The target is a hemerythrin-like domain-containing protein from Acidobacteriota: MELTWNSRYNTGIQIIDEQHQELFATVDKLRGSVQAGGDRDAIEGLLATLVHHSERHFATEESFMARYGYPDLPQHMAEHASMLTSLHELLGKFRESHHALALMVPTFMEGWLKHHISDGDFGFVTFLKSRDLA

The starting binder is a nanobody, numbered sequentially along its chain rather than by an antibody scheme: QVQLVESGGGLVQAGGSLRLSCAASGSISSPDITGWYRQAPGKQRELVAAIFSNGYIFYADSVKGRFTLSRDNAKNTVYLQMNSLKPEDTAVYYCNVLSTGEYWGQGTQVTVSS

Structure prediction before any mutation:
């Protein structure tokens, strides 16, 4: 199983980086289970874990951004809300069918996380550096 | 009962363009997730692009910037505009709809020659 996480995604904020690694680890486990022809209940459990970990992680990011007055917080929150809506839709649909979701979810989450960190979370890191807070 | 029919595949030289269509016969329950997958010889089927019920469109990294997914609700049809095609895009392309059920098309062959 190839690890998706890469150190270039480190933001320098320890709790955020740990939560990102946890999310990528869950995506890697999900991909591995799918490739092994994994049990439906195991895949559903990993998807539910991904939803819960995403909810916790987004709340943590939003809390940091609010604490430091990040001006783009409302846009970041909207992106988080849209993702959570999509994740809940995927979880609900998985209970009706899992073939396309098994093919879709690992690729979708990996792509989303990479983009979100690079364009979204690093925007916050840049803001902190401009304020001499990072 | 929903049937999905893909069309628009064919042979094209590298750098060329193709537009795939996926027409649905019958009613698709809302909300739905609709997407395109592809399968190259000897490889597993992989996600190319998908549109979620809230309008969010995802593209796989390998096609981002080159492919555009769009939907025409009046024609009950989803399109995949494929530009700047590469030999590695050669595959059978499948349309998929997730609603209350899971529906797949039969696939359309895309072949990109160098």
């Amino acid at each position: 199983m190839e690890l998706t996480w890469n150190s270039r995604y480190n933001t320098g904020i320890q709790i955020i980086d740990e939560q990102h690694q946890e999310l990528f680890a869950t995506v890697d486990k999900l991909r591995g289970s799918v490739q092994a022809g994994g049990d439906r209940d195991a895949i559903e459990g990993l998807l539910a874990t991904l939803v819960h970990h995403s909810e916790r992680h987004f709340a943590t990011e939003e809390s940091f951004m609010a604490r430091y007055g990040y001006p783009d917080l409302p846009q970041h929150m909207a992106e988080h809300a849209s993702m959570l809506t999509s994740l809940h839709e995927l979880l609900g649909k998985f209970r009706e069918s899992h073939h396309a979701l098994a093919l879709m979810v690992p690729t979708f989450m990996e792509g989303w996380l990479k983009h979100h960190i690079s364009d979204g979370d690093f925007g916050f890191v840049t803001f902190l550096k401009s304020r001499d807070l990072a | 009962q929903v049937q999905l029919v893909e069309s628009g595949g064919g042979l094209v030289q590298a750098g060329g363009s193709l537009r795939l269509s996926c027409a649905a016969s019958g009613s698709i329950s809302s909300p739905d997730i609709t997407g395109w997958y592809r399968q190259a010889p000897g490889k597993q089927r992989e996600l190319v692009a998908a549109i979620f019920s809230n309008g969010y469109i995802f593209y796989a990294d390998s096609v981002k910037g080159r492919f555009t997914l769009s939907r025409d609700n009046a024609k009950n049809t989803v399109y995949l505009q494929m530009n700047s095609l590469k030999p590695e895009d050669t595959a059978v392309y499948y349309c998929n709809v997730l609603s209350t059920g899971e529906y797949w098309g039969q696939g359309t062959q895309v072949t990109v020659s160098s």

The site is helical. Target L90, A100, L101, L103, M104 and F108 form a hydrophobic surface, bordered by polar residues such as S86, E89, K93 and S97. The binder meets it with all three CDR loops and part of its framework. Every structure and outcome here is computed, and none has been tested at the bench. Each candidate mutates the running best, initially the starting binder.

The F58→I/L98→W variant is predicted to be far less able to bind the target. Binder F58, in CDR2, lies against target T107, F108 and G111, while L98, in CDR3, touches target A100 and L101. The variant has no reliable pose, so its new contacts are unknown. Isoleucine gives up a flat ring and tryptophan may crowd a leucine-sized space, and either could be responsible.

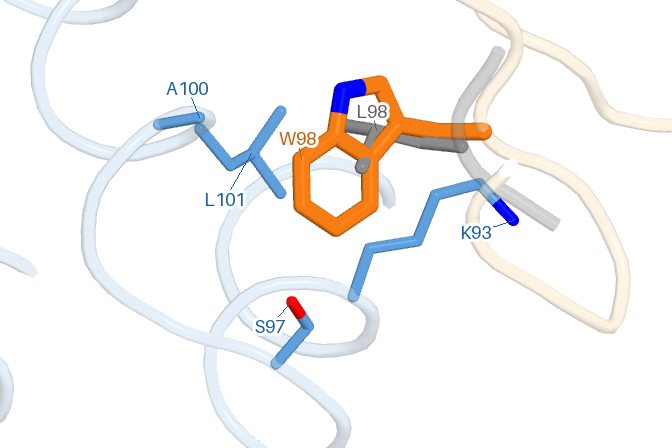
L98→W beside target K93, S97, A100 and L101, with the old side chain gray, the new one orange and target residues blue. Only one of the repeated predictions is pictured each time, with dashes for its possible hydrogen bonds; a bond that most other predictions lack is treated as absent in the text.

For F52→M/N96→D, the computed effect on binding is strongly unfavorable, and no dependable pose emerges. Binder F52, in CDR2, spans target S86, L90, M104 and F108, and flexible methionine may fill that space less well than a rigid ring. N96, in CDR3, only grazes target A100, but aspartate would put a charge near a hydrophobic surface.

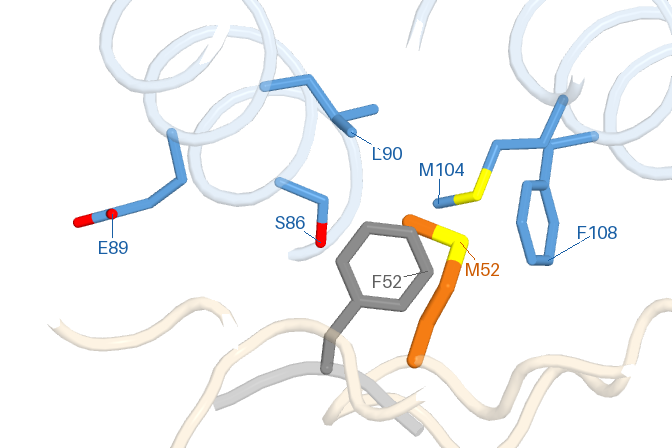
F52→M beside target S86, E89, L90, M104 and F108.

With N54→L/F58→P, the predicted hold on the target is far looser, and the binder cannot be placed with confidence. Binder N54, in CDR2, brushes target S82, T85 and S86, whose hydroxyls leucine cannot hydrogen bond with. Proline at 58 removes the ring that covers target F108 and may also distort the binder's strand.

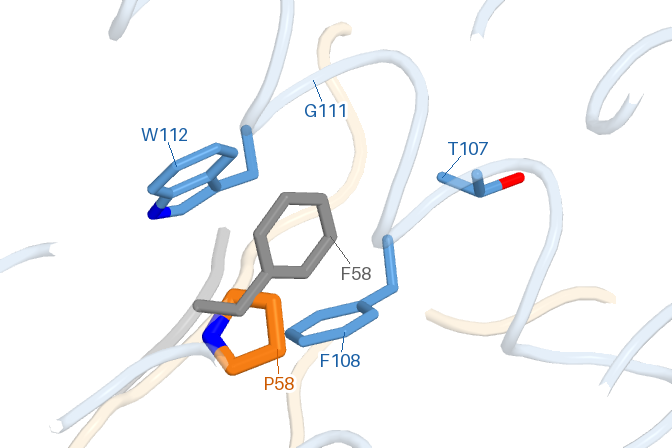
F58→P beside target T107, F108, G111 and W112.

The N54→R/T100→S variant is expected to associate more readily than the running best. Where asparagine hardly reached, binder R54 hydrogen bonds to target S86 and to both the side chain and backbone of S82, and rests against T85. A long hydrogen bond donor plausibly suits this polar edge. Position 100, in CDR3, skims target E96 as either residue. Binder I33 gains contact with target L90, while binder S53 loses its hydrogen bond to E89. Neither mutation is isolated, and both carry forward.

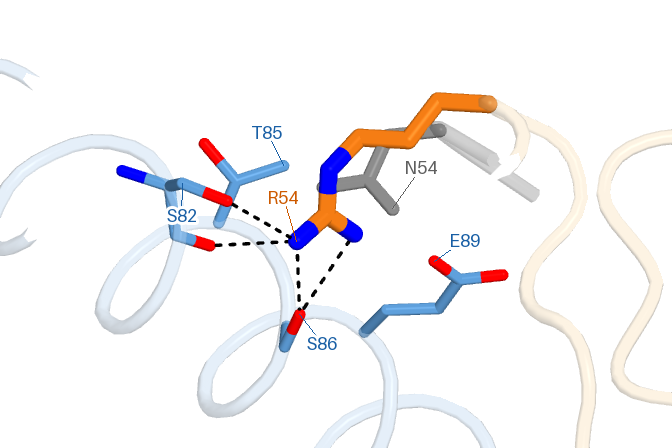
N54→R beside target S82, T85, S86 and E89.

F52→G/L98→T is predicted to leave the binder much less able to bind, with no credible pose. Glycine removes the whole side chain that meets target L90, M104 and F108. Threonine offers target A100 and L101 a shorter, more polar partner than leucine. Both changes probably strip away hydrophobic packing.

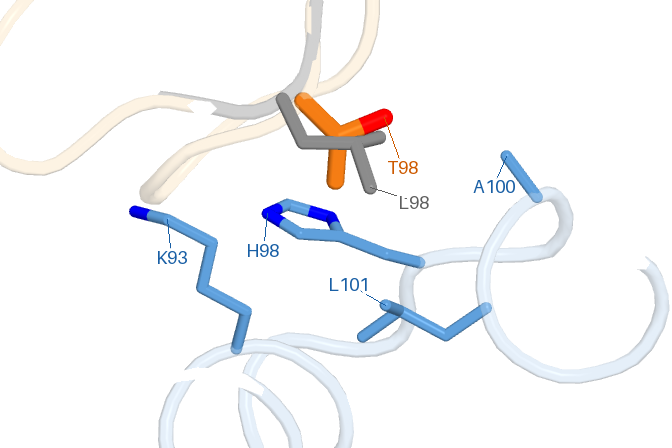
L98→T, with the variant laid onto the earlier design's pose, near target K93, H98, A100 and L101.

The modelled effect of D32→R/F58→H is unfavorable, and the binder docks differently. Binder D32, in CDR1, had only slight contact with target E89 and K93. R32 instead forms salt bridges with target E55 and E62 and touches A59, while binder H58 lies on target A48, away from F108. The reversed charge may favor this acidic patch, or the more polar ring may release the old site. New salt bridges alone do not make a better design.

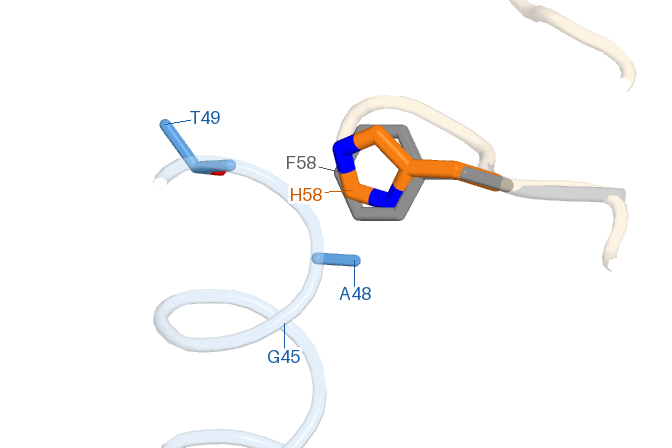
F58→H, with the old binder laid onto the new pose, near target G45, A48 and T49.

Judged against the running best, I33→F/N96→V has a much looser predicted hold and no settled pose. Binder I33, in CDR1, nestles among target E89, L90, K93 and M104, where phenylalanine may be too bulky. Valine at 96 replaces a polar residue that scarcely meets target A100, and its share in the result is unclear.

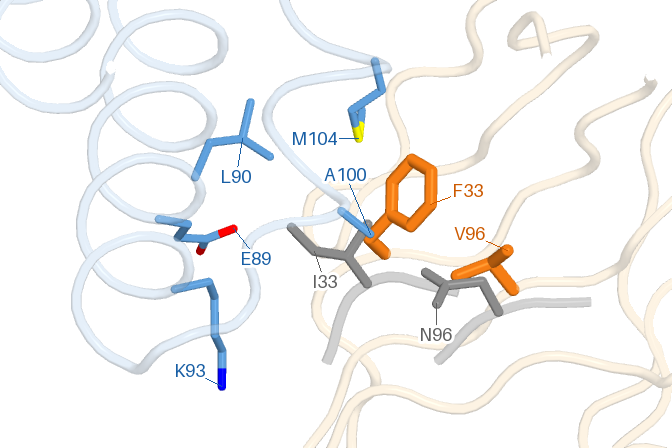
I33→F/N96→V beside target E89, L90, K93, A100 and M104.

R54→S/E102→Y is expected to associate far less readily, and its placement is uncertain. Serine is probably too short to keep binder R54's bonds to target S82 and S86. Binder E102, in CDR3, hydrogen bonds to the backbone of target H99 and A100. A carboxylate is well suited to exposed backbone NH groups, and tyrosine is unlikely to reproduce that fit.

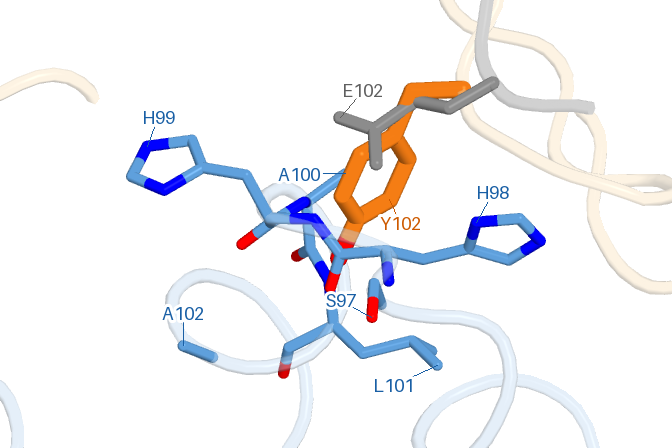
E102→Y, with the variant laid onto the earlier design's pose, near target S97, H98, H99, A100, L101 and A102.

The F58→Y/N96→D variant is predicted to be far less able to bind, again without a trustworthy pose. Tyrosine keeps the binder's ring but adds a hydroxyl, which may not fit against target T107, F108 and G111. However, N96→D has now appeared in two unfavorable pairs, so the charge near target A100 is also a suspect.

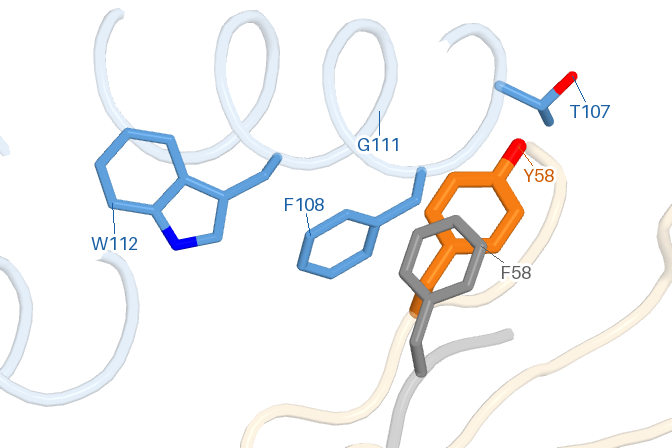
F58→Y beside target T107, F108, G111 and W112.

For F58→S/E102→M, the computed effect is heavily unfavorable, with no clear docking. Serine cannot cover target T107, F108 and G111 as the binder's ring does. Methionine has roughly glutamate's reach but lacks the oxygens that bond to the backbone of target H99 and A100. Either loss might be enough.

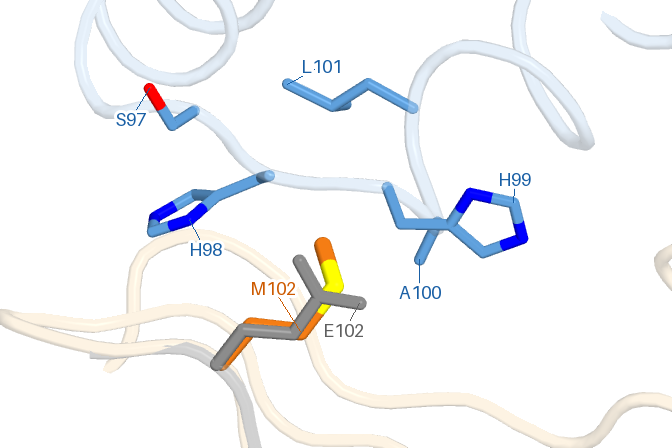
E102→M, with the variant laid onto the earlier design's pose, near target S97, H98, H99, A100 and L101.

S53→P/F58→L gives a far looser predicted hold and no reliable pose. Binder S53, in CDR2, now only brushes target E89, but proline could reshape the loop beside binder F52. Leucine keeps position 58 hydrophobic without offering a flat face to target F108 and G111, which hints that shape matters there.

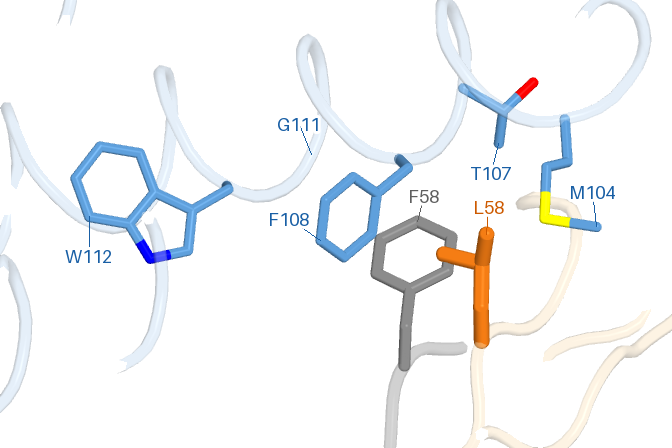
F58→L beside target M104, T107, F108, G111 and W112.

The F52→Y/R54→F variant is expected to associate much less readily, and it cannot be positioned confidently. Tyrosine at binder position 52 may bury a hydroxyl near target L90, M104 and F108, which is costly without a partner. Phenylalanine at 54 cannot make arginine's hydrogen bonds to target S82 and S86.

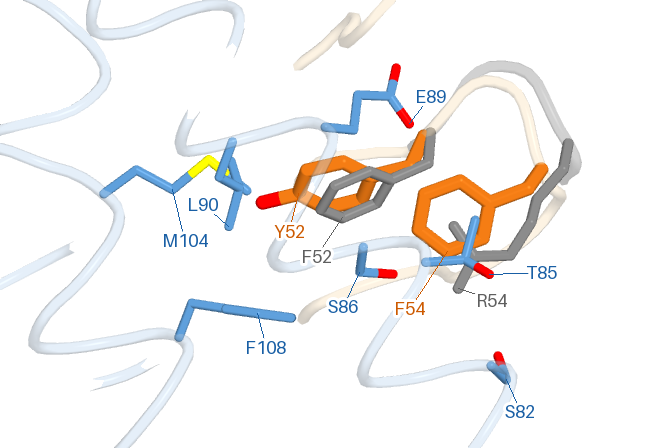
F52→Y/R54→F, with the variant laid onto the earlier design's pose, near target S82, T85, S86, E89, L90, M104 and F108.

P31→K/R54→S is predicted to leave the binder better able to bind. Binder P31, in CDR1, made a backbone hydrogen bond to target K93, whereas K31 only grazes E89 and K93. S54 gives up arginine's bonds and has no lasting contact. The gains lie elsewhere: binder S53 bonds to target E89 again, binder Q44 reaches target L103, and binder L98 reaches target S97, although binder I33 loses target L90 and M104.

The binder may have reseated slightly, but the mutated residues' own contacts do not explain the gain. R54 is evidently dispensable here, which casts more suspicion on E102→Y in the earlier pairing with R54→S. Both new mutations carry forward.

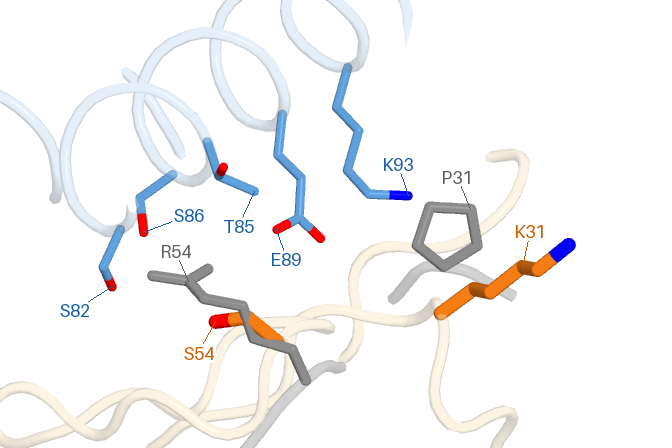
P31→K/R54→S beside target S82, T85, S86, E89 and K93.

The modelled effect of S53→T/S100→T is unfavorable. Binder T53 keeps serine's backbone and side-chain hydrogen bonds to target E89 and adds some packing against it. Binder T100 loses the faint contact with target E96. These small differences do not account for the decline, and either added methyl group could be involved.

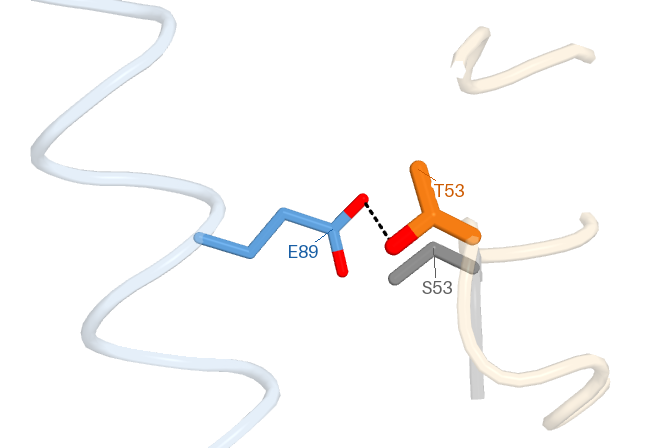
S53→T beside target E89.

With N96→V/G101→D, the predicted hold is far looser. Binder N96 skimmed target A100, and G101, in CDR3, skimmed E96 and S97. Neither replacement keeps a steady contact. Binder Q44 and R45 also lose target L103, and binder F58 loses G111. Aspartate may be repelled by target E96, or the mutations may alter CDR3 enough to tilt the binder.

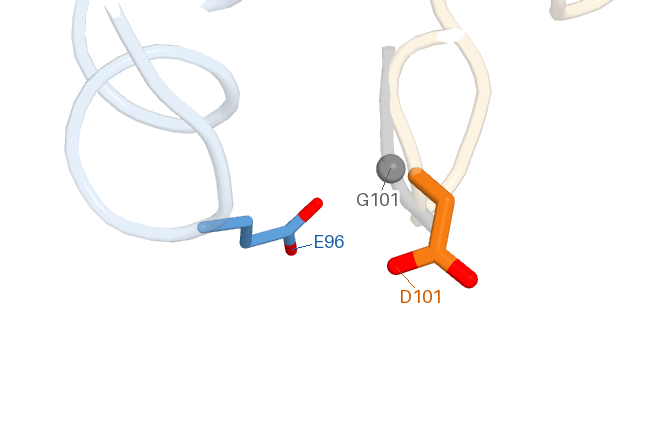
G101→D beside target E96.

The overall best differs from the start by P31→K/N54→S/T100→S. Its predicted binding is far better than the starting binder's, with moderate confidence in the modelled interface: QVQLVESGGGLVQAGGSLRLSCAASGSISSKDITGWYRQAPGKQRELVAAIFSSGYIFYADSVKGRFTLSRDNAKNTVYLQMNSLKPEDTAVYYCNVLSSGEYWGQGTQVTVSS

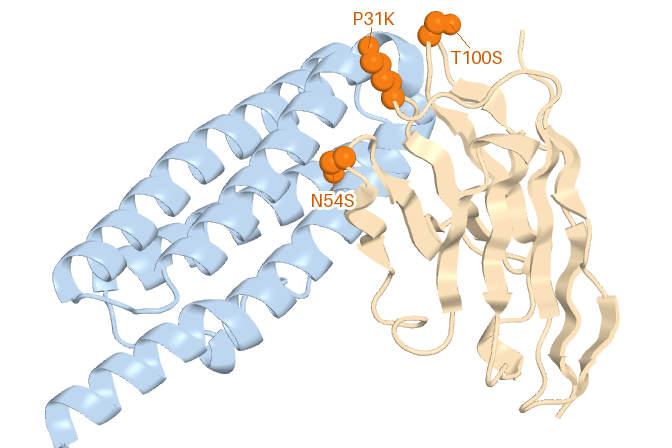
The whole final complex, with the target pale blue, the binder pale orange and the side chains that differ from the start shown as orange spheres.

The predictions favor keeping the hydrophobic center and varying the rim, though paired mutations make each single-position preference an inference. The center appears to want phenylalanine at binder 52, against target S86, L90 and F108, and at binder 58, against T107, F108 and G111. Medium aliphatic side chains suit binder 33, beside target E89 and K93, and binder 98, on A100 and L101. Binder Y37, Q44, R45, L47, Y56 and W104, never mutated, add packing across target A100, L103, M104, T107 and F108.

Among the polar contacts, the predictions favor glutamate at binder 102 for the backbone of target H98 to A100, and serine at binder 53 for target E89. Binder 54 accommodates arginine or serine, with lysine at 31 and serine at 100 accompanying the latter in the best design. The changes to avoid are replacing either phenylalanine, even conservatively, resizing binder 33 or 98, and removing the carboxylate at 102. Hydrophobic residues at 54, proline or threonine at 53, arginine at 32, and changes to N96 or G101 also appear only in candidates with weaker predicted binding.